Minibinder against a Bacteroidota/Chlorobiota glyoxalase: what each mutation did at the interface

The target is a glyoxalase from the Bacteroidota/Chlorobiota group, and the sequence shown may be only one domain of it. Every structure and every outcome below was computed, by predicting the complex and scoring its interface, and nothing was measured, so whether any of these designs really binds is unknown.

Target sequence: MDKKDNTSEVTGIGGVFFTSSNPNKLKEWYTKNLGLDLDEHGIQFRFREHDDPDKEGIIQWSIFSENSDYFAPSNSGFMINYRVQNIETLVESLREKGVQIVDSIQSYPYGKFVHVLDSDNNKIELWEPPTSF

Starting binder, 88 residues: GKKRTKIYNMMFMLRLFGGVLMKKLLELLSKIMLIADDEDLEEVYEILEETFAGGVTDESIKKARKKLLEWAKENHPDLYEKVIKEEQ

In silico complex, binder last:
């Protein structure tokens, strides 16, 4: 594997977000057919980290209205949240490579967030969880 | 500890709803999380679980914020007064 497949900056997936023209009908489909215990925000899947199996993480799975602005400026109906470490260093590297970064790093107690566009104009959310998480 | 992670997971999810009311709630929660000890976190988590048990709506967001402010007034009055002054 070359270095891009083993990057130290991405550690996993933190979220899968997608739009629907009828979120309630779609939630009913997933409840009925796949048994997901959905509430208004979707569901959080839990996992253990590969490099530290004693640490528990979440993957947020959420359905949005197609009218949501959260996916802008992308026209894609989905967005993946990637767990990262050293988000400031990663953003500087992406900037040097000419990646389109659509906002600035936002820091909250539940982590640091920034959004970029990939080469197909899909919006990506980068998330560095807090160290105490 | 364990309640801290649960509250952070809830905040991660809640921020996805967006809107002015949720932004105000999350700003208050963020300030609480910076100063809260373990006993505080137990109480904060109970408030969040109770208020959002019936779903996330403008009404439950307002209720959660109101309860957290009441809790802060009793338990962390300096934080409460700072927050109230900023909203004037």
């Amino acid at each position: 594997m070359d270095k891009k497949d083993n990057t130290s900056e991405v550690t996993g997936i933190g979220g899968v977000f997608f739009t629907s023209s009828n979120p309630n009908k779609l939630k009913e489909w997933y409840t009925k057919n796949l048994g997901l215990d959905l509430d208004e925000h979707g569901i959080q899947f839990r996992f253990r980290e590969h490099d530290d199996p004693d640490k528990e993480g979440i993957i947020q799975w959420s359905i949005f209205s197609e009218n949501s602005d959260y996916f802008a400026p992308s026209n894609s109906g989905f967005m993946i949240n990637y767990r990262v470490q050293n988000i400031e260093t990663l953003v500087e590297s992406l900037r040097e490579k000419g990646v389109q970064i659509v906002d600035s790093i936002q820091s909250y107690p539940y982590g640091k967030f920034v959004h970029v566009l990939d080469s197909d104009n899909n919006k990506i959310e980068l998330w560095e969880p807090p160290t105490s998480f | 500890g364990k309640k801290r992670t649960k509250i952070y997971n809830m905040m991660f999810m809640l921020r996805l709803f967006g809107g002015v009311l949720m932004k105000k709630l999350l700003e208050l929660l963020s300030k609480i999380m910076l100063i809260a000890d373990d006993e505080d976190l137990e109480e904060v988590y109970e408030i969040l679980e109770e208020t959002f048990a019936g779903g996330v709506t403008d009404e439950s967001i307002k209720k959660a914020r109101k309860k957290l402010l009441e809790w802060a007034k009793e338990n962390h009055p300096d934080l409460y007064e700072k927050v109230i002054k900023e909203e004037q």

The first trial was M33V. M33 sits on the binder's helix 2, where it made only marginal contact with the target's P109. Shortening it to valine made the design more likely to bind, by the model, so V33 was carried forward into the parent sequence. V33 now rested properly against P109. A likely reason is that a compact, branched hydrophobic side chain suits a small, rigid proline better than a long, flexible methionine does.

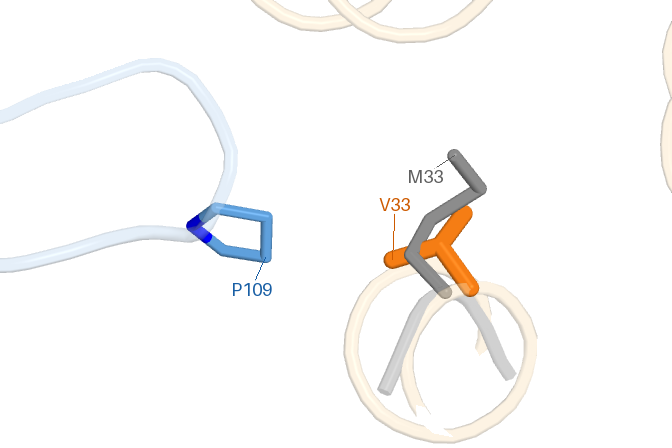
Close-up of M33V with the target's P109; the old side chain is gray, the new one orange and the target residue blue. Here and below, any dashes link polar atoms that lie close in one sampled model; the description keeps to bonds found in a majority of the models.

The second trial was S30R, also on helix 2. In the parent sequence, the small S30 already lay against the target's P109. With arginine there, the mutation was predicted to destabilize the complex by a large margin, and S30 was kept. The contacts alone would not have suggested this: R30 touched both Y108 and P109 of the target, and the binder's F12 picked up contact with Y110. One possible reason is that the new positive charge found no acidic partner among the residues it touched, so a bulky charged group was held against a mostly nonpolar patch for little return.

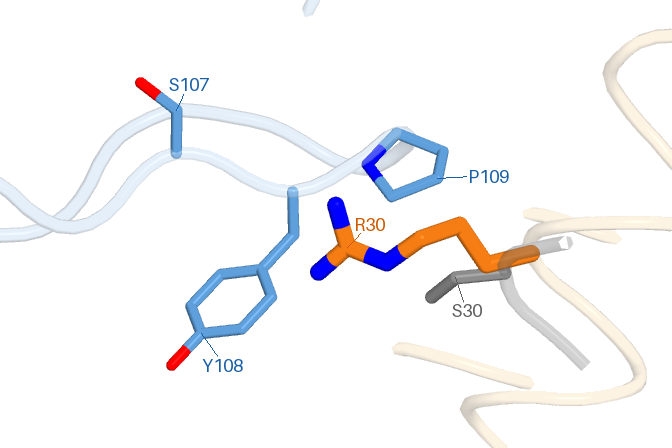
Close-up of S30R with the target's S107, Y108 and P109.

The third trial was V56I. V56 is in a loop of the binder, and its backbone hydrogen-bonds to the target's E40. Predicted affinity hardly moved, and the parent sequence stayed as it was. I56 kept the same backbone hydrogen bond. That fits the result, since the listed contact belongs to the backbone and the mutation only added a little hydrophobic bulk to the side chain.

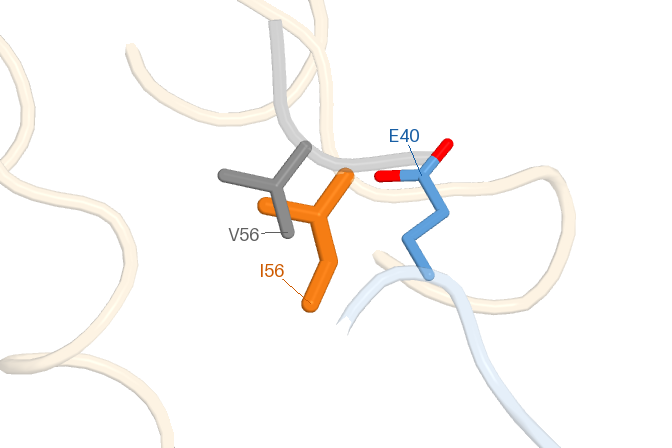
Close-up of V56I with the target's E40.

The fourth trial was M13Y, on helix 1. M13 lay against the target's Q60. The tyrosine version ranked worse than the parent sequence, so M13 stayed. Y13 left Q60 and instead touched and hydrogen-bonded to the target's D39, while the binder's L16 lost its contact with the target's F17. The new polar contact apparently did not pay for the hydrophobic contact that went missing nearby.

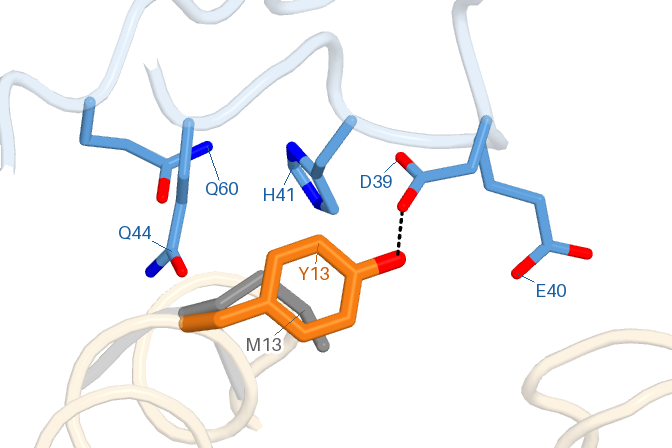
Close-up of M13Y with the target's D39, E40, H41, Q44 and Q60.

The fifth trial combined three mutations: N9R and M11F on helix 1, and V56A in the loop. N9 touched the target's I58 and hydrogen-bonded to Q44 through its backbone, M11 lay against Y110, and V56 made its backbone hydrogen bond to E40. Together the three were predicted to destabilize the complex, and none was kept. Much of the contact pattern survived: the backbone bonds at 9 and 56 remained, F11 still touched Y110, and R9 added a hydrogen bond to the backbone of E56 and contact with F133. However, R9 also sat close to the target's R46, and the binder's F17 lost contact with E40. Repulsion between the two arginines may have contributed, but the trial cannot say which mutation did the harm.

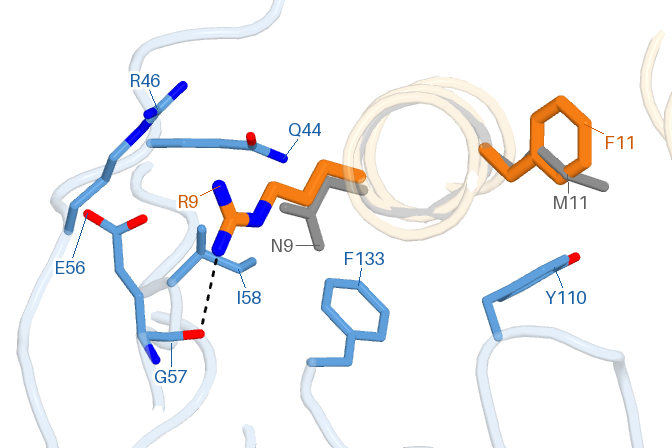
Close-up of N9R and M11F with the target's Q44, R46, E56, G57, I58, Y110 and F133.

The sixth trial was T5Q, near the start of helix 1. T5 had no lasting contact with the target. With glutamine, the design ranked better, and Q5 joined V33 in the parent sequence. Q5 hydrogen-bonded to the backbone of the target's E56 and touched F133. Elsewhere, the binder's G1 formed a backbone-to-backbone hydrogen bond with F133, and R4 came to rest against the same phenylalanine. The longer amide side chain probably had the reach and polarity that threonine lacked.

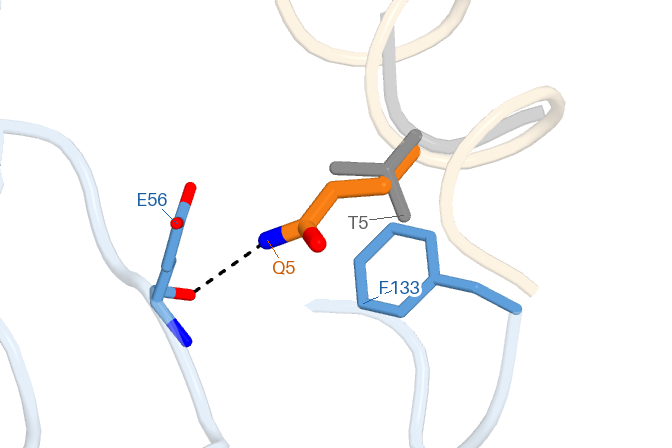
Close-up of T5Q with the target's E56 and F133.

The seventh trial changed three helix 1 residues at once: Y8W, R15Q and L16I. Y8 touched the target's P109, Y110, P130 and F133. R15 paired with the acidic E125, hydrogen-bonded to Y70 and lay against Y110 and F113. L16 sat among F17, Q60, F64 and Y70. By the model, the triple mutant was much less likely to bind, and the parent sequence was unchanged. The binder was no longer placed reliably on the target, so there were no new contacts worth reading. Glutamine has no charge to pair with E125, which may have been part of the problem, but the three changes cannot be separated.

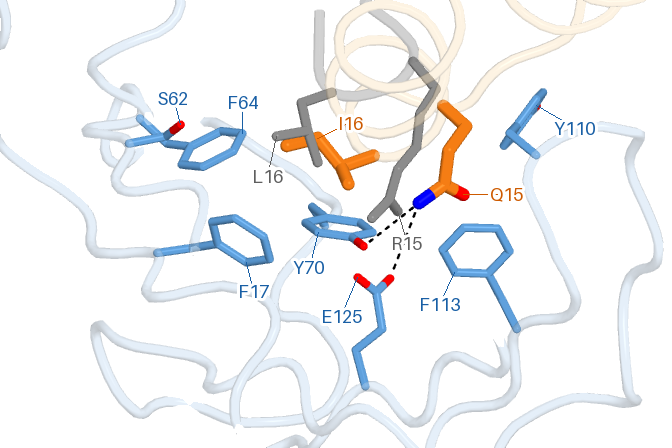
Close-up of L16I and R15Q with the target's F17, S62, F64, Y70, Y110, F113 and E125.

The eighth trial combined L16S on helix 1, L26R on helix 2 and V56I in the loop. L16 held the same hydrophobic spot as before, L26 only grazed the target's Y110, and V56 kept its backbone bond to E40. Predicted affinity fell sharply, and all three mutations were dropped. Again the model gave no dependable placement. V56I had been close to neutral on its own in the third trial, so suspicion falls on the other two, alone or together. Serine is small and polar, a poor replacement for leucine beside F17, F64 and Y70, though L26R was not tested separately.

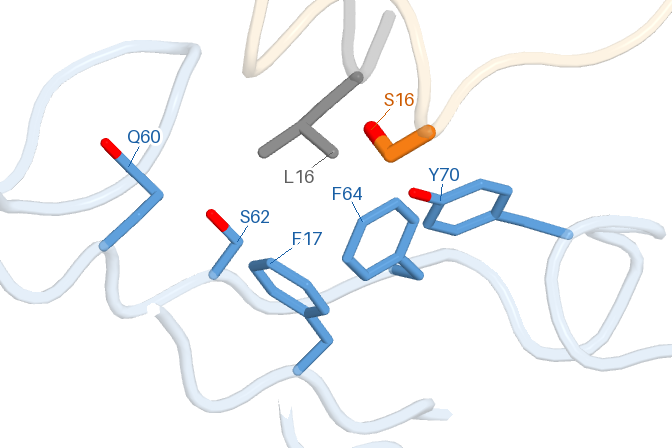
Close-up of L16S with the target's F17, Q60, S62, F64 and Y70.

The ninth trial combined G1K in the loop at the start of the chain with N9M and L16R on helix 1. G1 shared a backbone-to-backbone hydrogen bond with the target's F133, N9 touched I58 and used its backbone to bond to Q44, and L16 filled its place near F17 and Y70. This combination ranked far worse than the parent sequence and was not carried forward. The predicted pose was too uncertain to show what the new residues did. A long, charged arginine among the target's aromatic rings is a plausible contributor, but no variant isolated it.

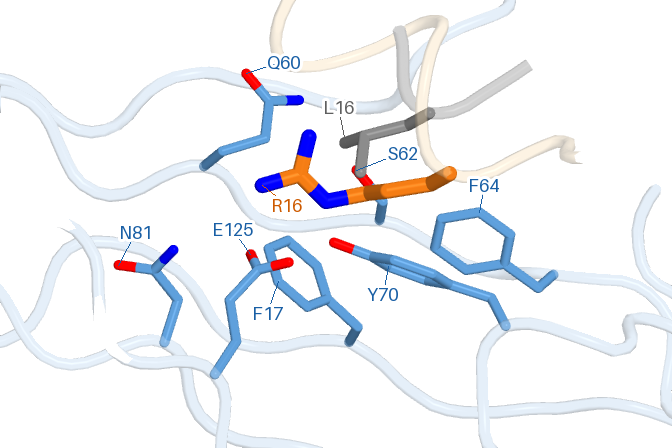
Close-up of L16R with the target's F17, Q60, S62, F64, Y70, N81 and E125.

The tenth trial combined R15N and F17W on helix 1 with V33W on helix 2. R15 still had its charge pairing with the target's E125, F17 lay against E40 and H41, and V33 rested on P109. The three mutations were predicted to destabilize the complex strongly, so the parent sequence stood. No trustworthy set of contacts came out of the prediction. Asparagine is shorter than arginine and uncharged, so the pairing with E125 could not have been kept, while the two tryptophans added considerable bulk. Any of these could have mattered.

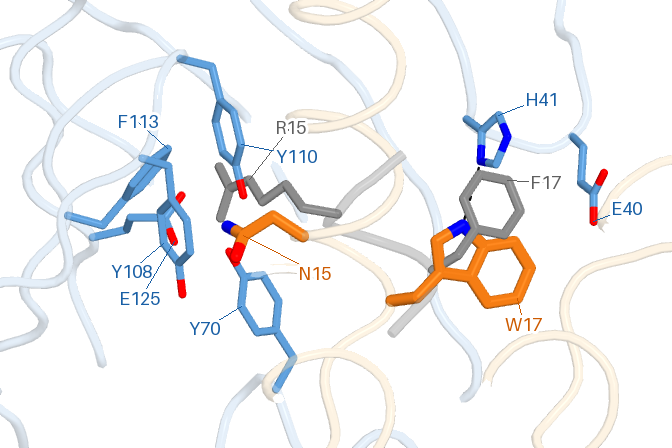
Close-up of R15N and F17W with the target's E40, H41, Y70, Y108, Y110, F113 and E125.

The eleventh trial changed three neighbors on helix 1: R15H, L16H and F17I. The old residues were the E125-pairing R15, the L16 that sat among F17, Q60, F64 and Y70, and the F17 that touched E40 and H41. The triple mutant was more likely to bind, by the model, and all three mutations entered the parent sequence. H15 touched the target's Y108, Y110 and F113 and hydrogen-bonded to Y110. H16 touched F17 and Y70 and hydrogen-bonded to E125, while I17 kept contact with H41. On helix 2, the binder's L34 gained contact with P109. Histidine is both aromatic and polar, which may suit a surface where aromatic rings sit beside an acid. The trial does not show how the gain was shared among the three.

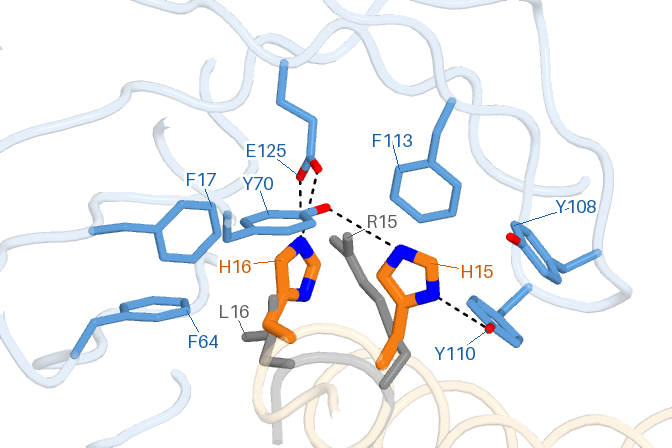
Close-up of L16H and R15H with the target's F17, F64, Y70, Y108, Y110, F113 and E125.

The twelfth trial was F12W, at the center of the helix 1 contact. F12 touched the target's I58, Q60, Y110, F113 and W127. With tryptophan, predicted affinity dropped by a wide margin, and F12 was retained. W12 still reached Q60, Y110, F113 and W127 and added F17, but it lost I58. The binder's M13 and H16 gained contacts with Q44 and F113, yet two hydrogen bonds disappeared: Q5 to the backbone of E56, and the backbone of N9 to Q44. The larger ring system probably did not fit the space that phenylalanine filled.

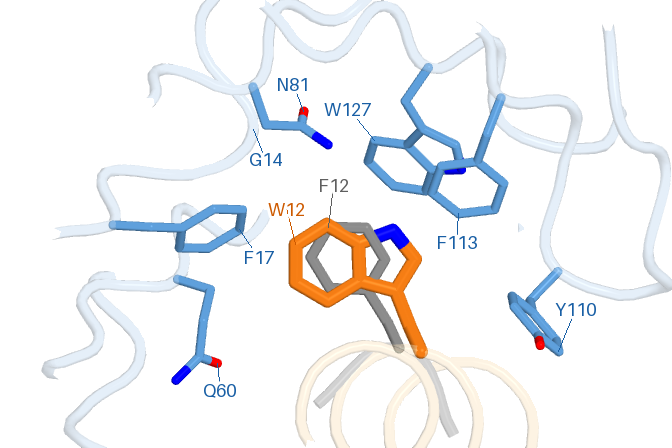
Close-up of F12W with the target's G14, F17, Q60, N81, Y110, F113 and W127.

The thirteenth trial combined F12P and I17F on helix 1 with L26F on helix 2. F12 had its broad hydrophobic contact, I17 touched the target's H41, and L26 made slight contact with Y110. The result was a far worse ranking, and the parent sequence did not change. The model lost confidence in where the binder sat. Proline removes the aromatic side chain and tends to disrupt a helix, so F12P is a reasonable suspect, although the other two mutations were never tested apart from it.

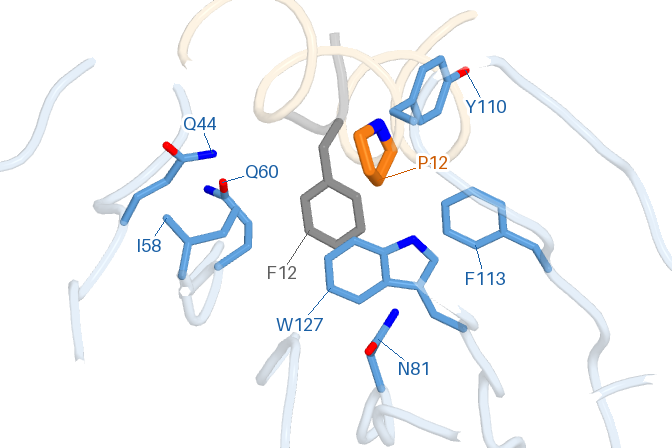
Close-up of F12P, laid onto the earlier design's pose, with the target's Q44, I58, Q60, N81, Y110, F113 and W127.

The fourteenth trial returned to M13Y, now with histidines at 15 and 16 and isoleucine at 17. M13 still touched the target's Q60. This time the mutation made next to no difference to the predicted ranking, and M13 was kept. Y13 hydrogen-bonded to D39 and touched both D39 and H41, but the backbone bond from the binder's V56 to E40 was lost. Gains and losses may simply have offset each other.

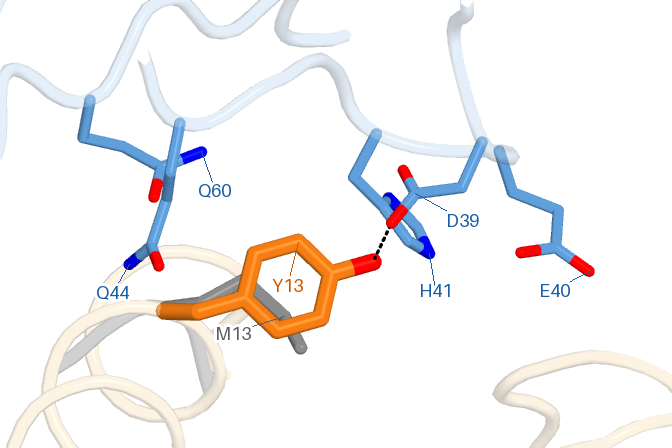
Close-up of M13Y with the target's D39, E40, H41, Q44 and Q60.

The fifteenth trial was R4T, near the start of helix 1. R4 lay against the target's F133. The threonine version was predicted to bind less well, so R4 stayed. T4 had no lasting contact with the target, and G1 lost its backbone-to-backbone hydrogen bond with F133. The shorter side chain probably could not cover the phenylalanine.

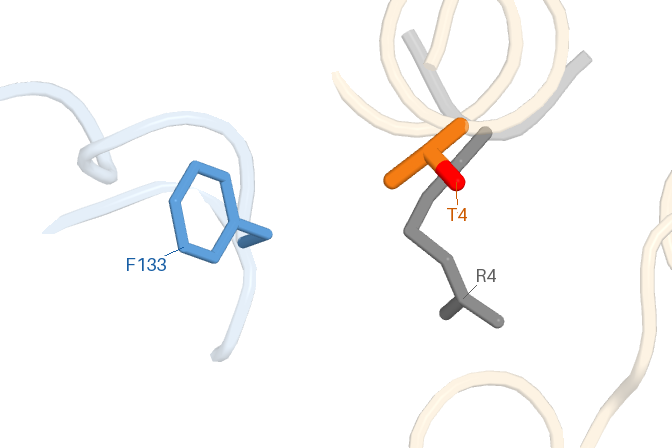
Close-up of R4T with the target's F133.

The sixteenth trial was M13L. M13 touched the target's Q60, as before. The model rated the two versions about equally, and the parent sequence kept its methionine. L13 still touched Q60, which is unsurprising for two hydrophobic side chains of similar size.

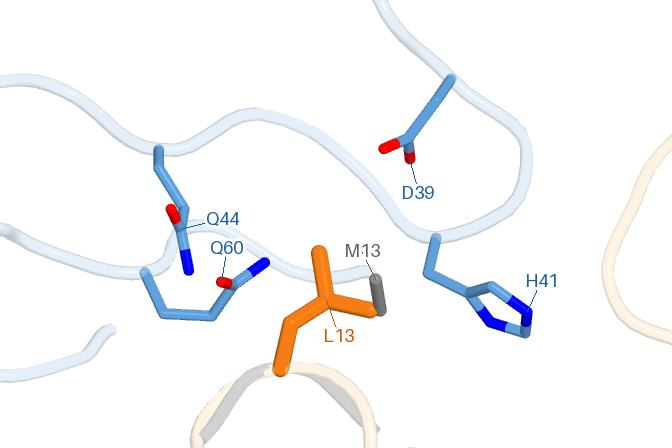
Close-up of M13L with the target's D39, H41, Q44 and Q60.

That was the last trial. The best design overall was the parent sequence set in the eleventh trial, carrying T5Q, R15H, L16H, F17I and M33V. It was predicted to bind far better than the starting design.

Final binder: GKKRQKIYNMMFMLHHIGGVLMKKLLELLSKIVLIADDEDLEEVYEILEETFAGGVTDESIKKARKKLLEWAKENHPDLYEKVIKEEQ

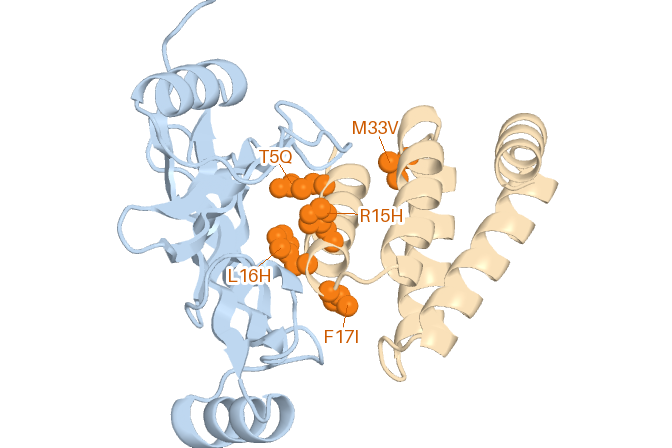
The whole final complex, with the target in pale blue, the binder in pale orange, and the side chains that differ from the start as orange spheres.

As for what this target wants, the predictions favor a helix 1 that carries most of the interface, with phenylalanine at 12 against I58, Q60, Y110, F113 and W127. Tryptophan there did badly on its own, and proline did badly in a combination. At 15 and 16, beside the target's aromatic residues and E125, the histidine pair ranked best, but only together and alongside F17I. Isoleucine, serine and arginine at 16, and glutamine and asparagine at 15, all appeared in combinations that did much worse, so their individual effects remain open.

At the start of the helix, the predictions favor a long side chain at 4 to cover F133 and a glutamine at 5 to reach the backbone of E56. On helix 2, P109 favors small or compact residues: serine at 30 rather than arginine, and valine at 33 rather than methionine. Positions 13 and 56 look more tolerant. Leucine at 13 and isoleucine at 56 were near neutral, while tyrosine at 13 depended on its surroundings. The main things to avoid are extra bulk at 12, an arginine at 30, and judging a mutation by its new contacts alone, since S30R and F12W both gained some and still ranked far worse.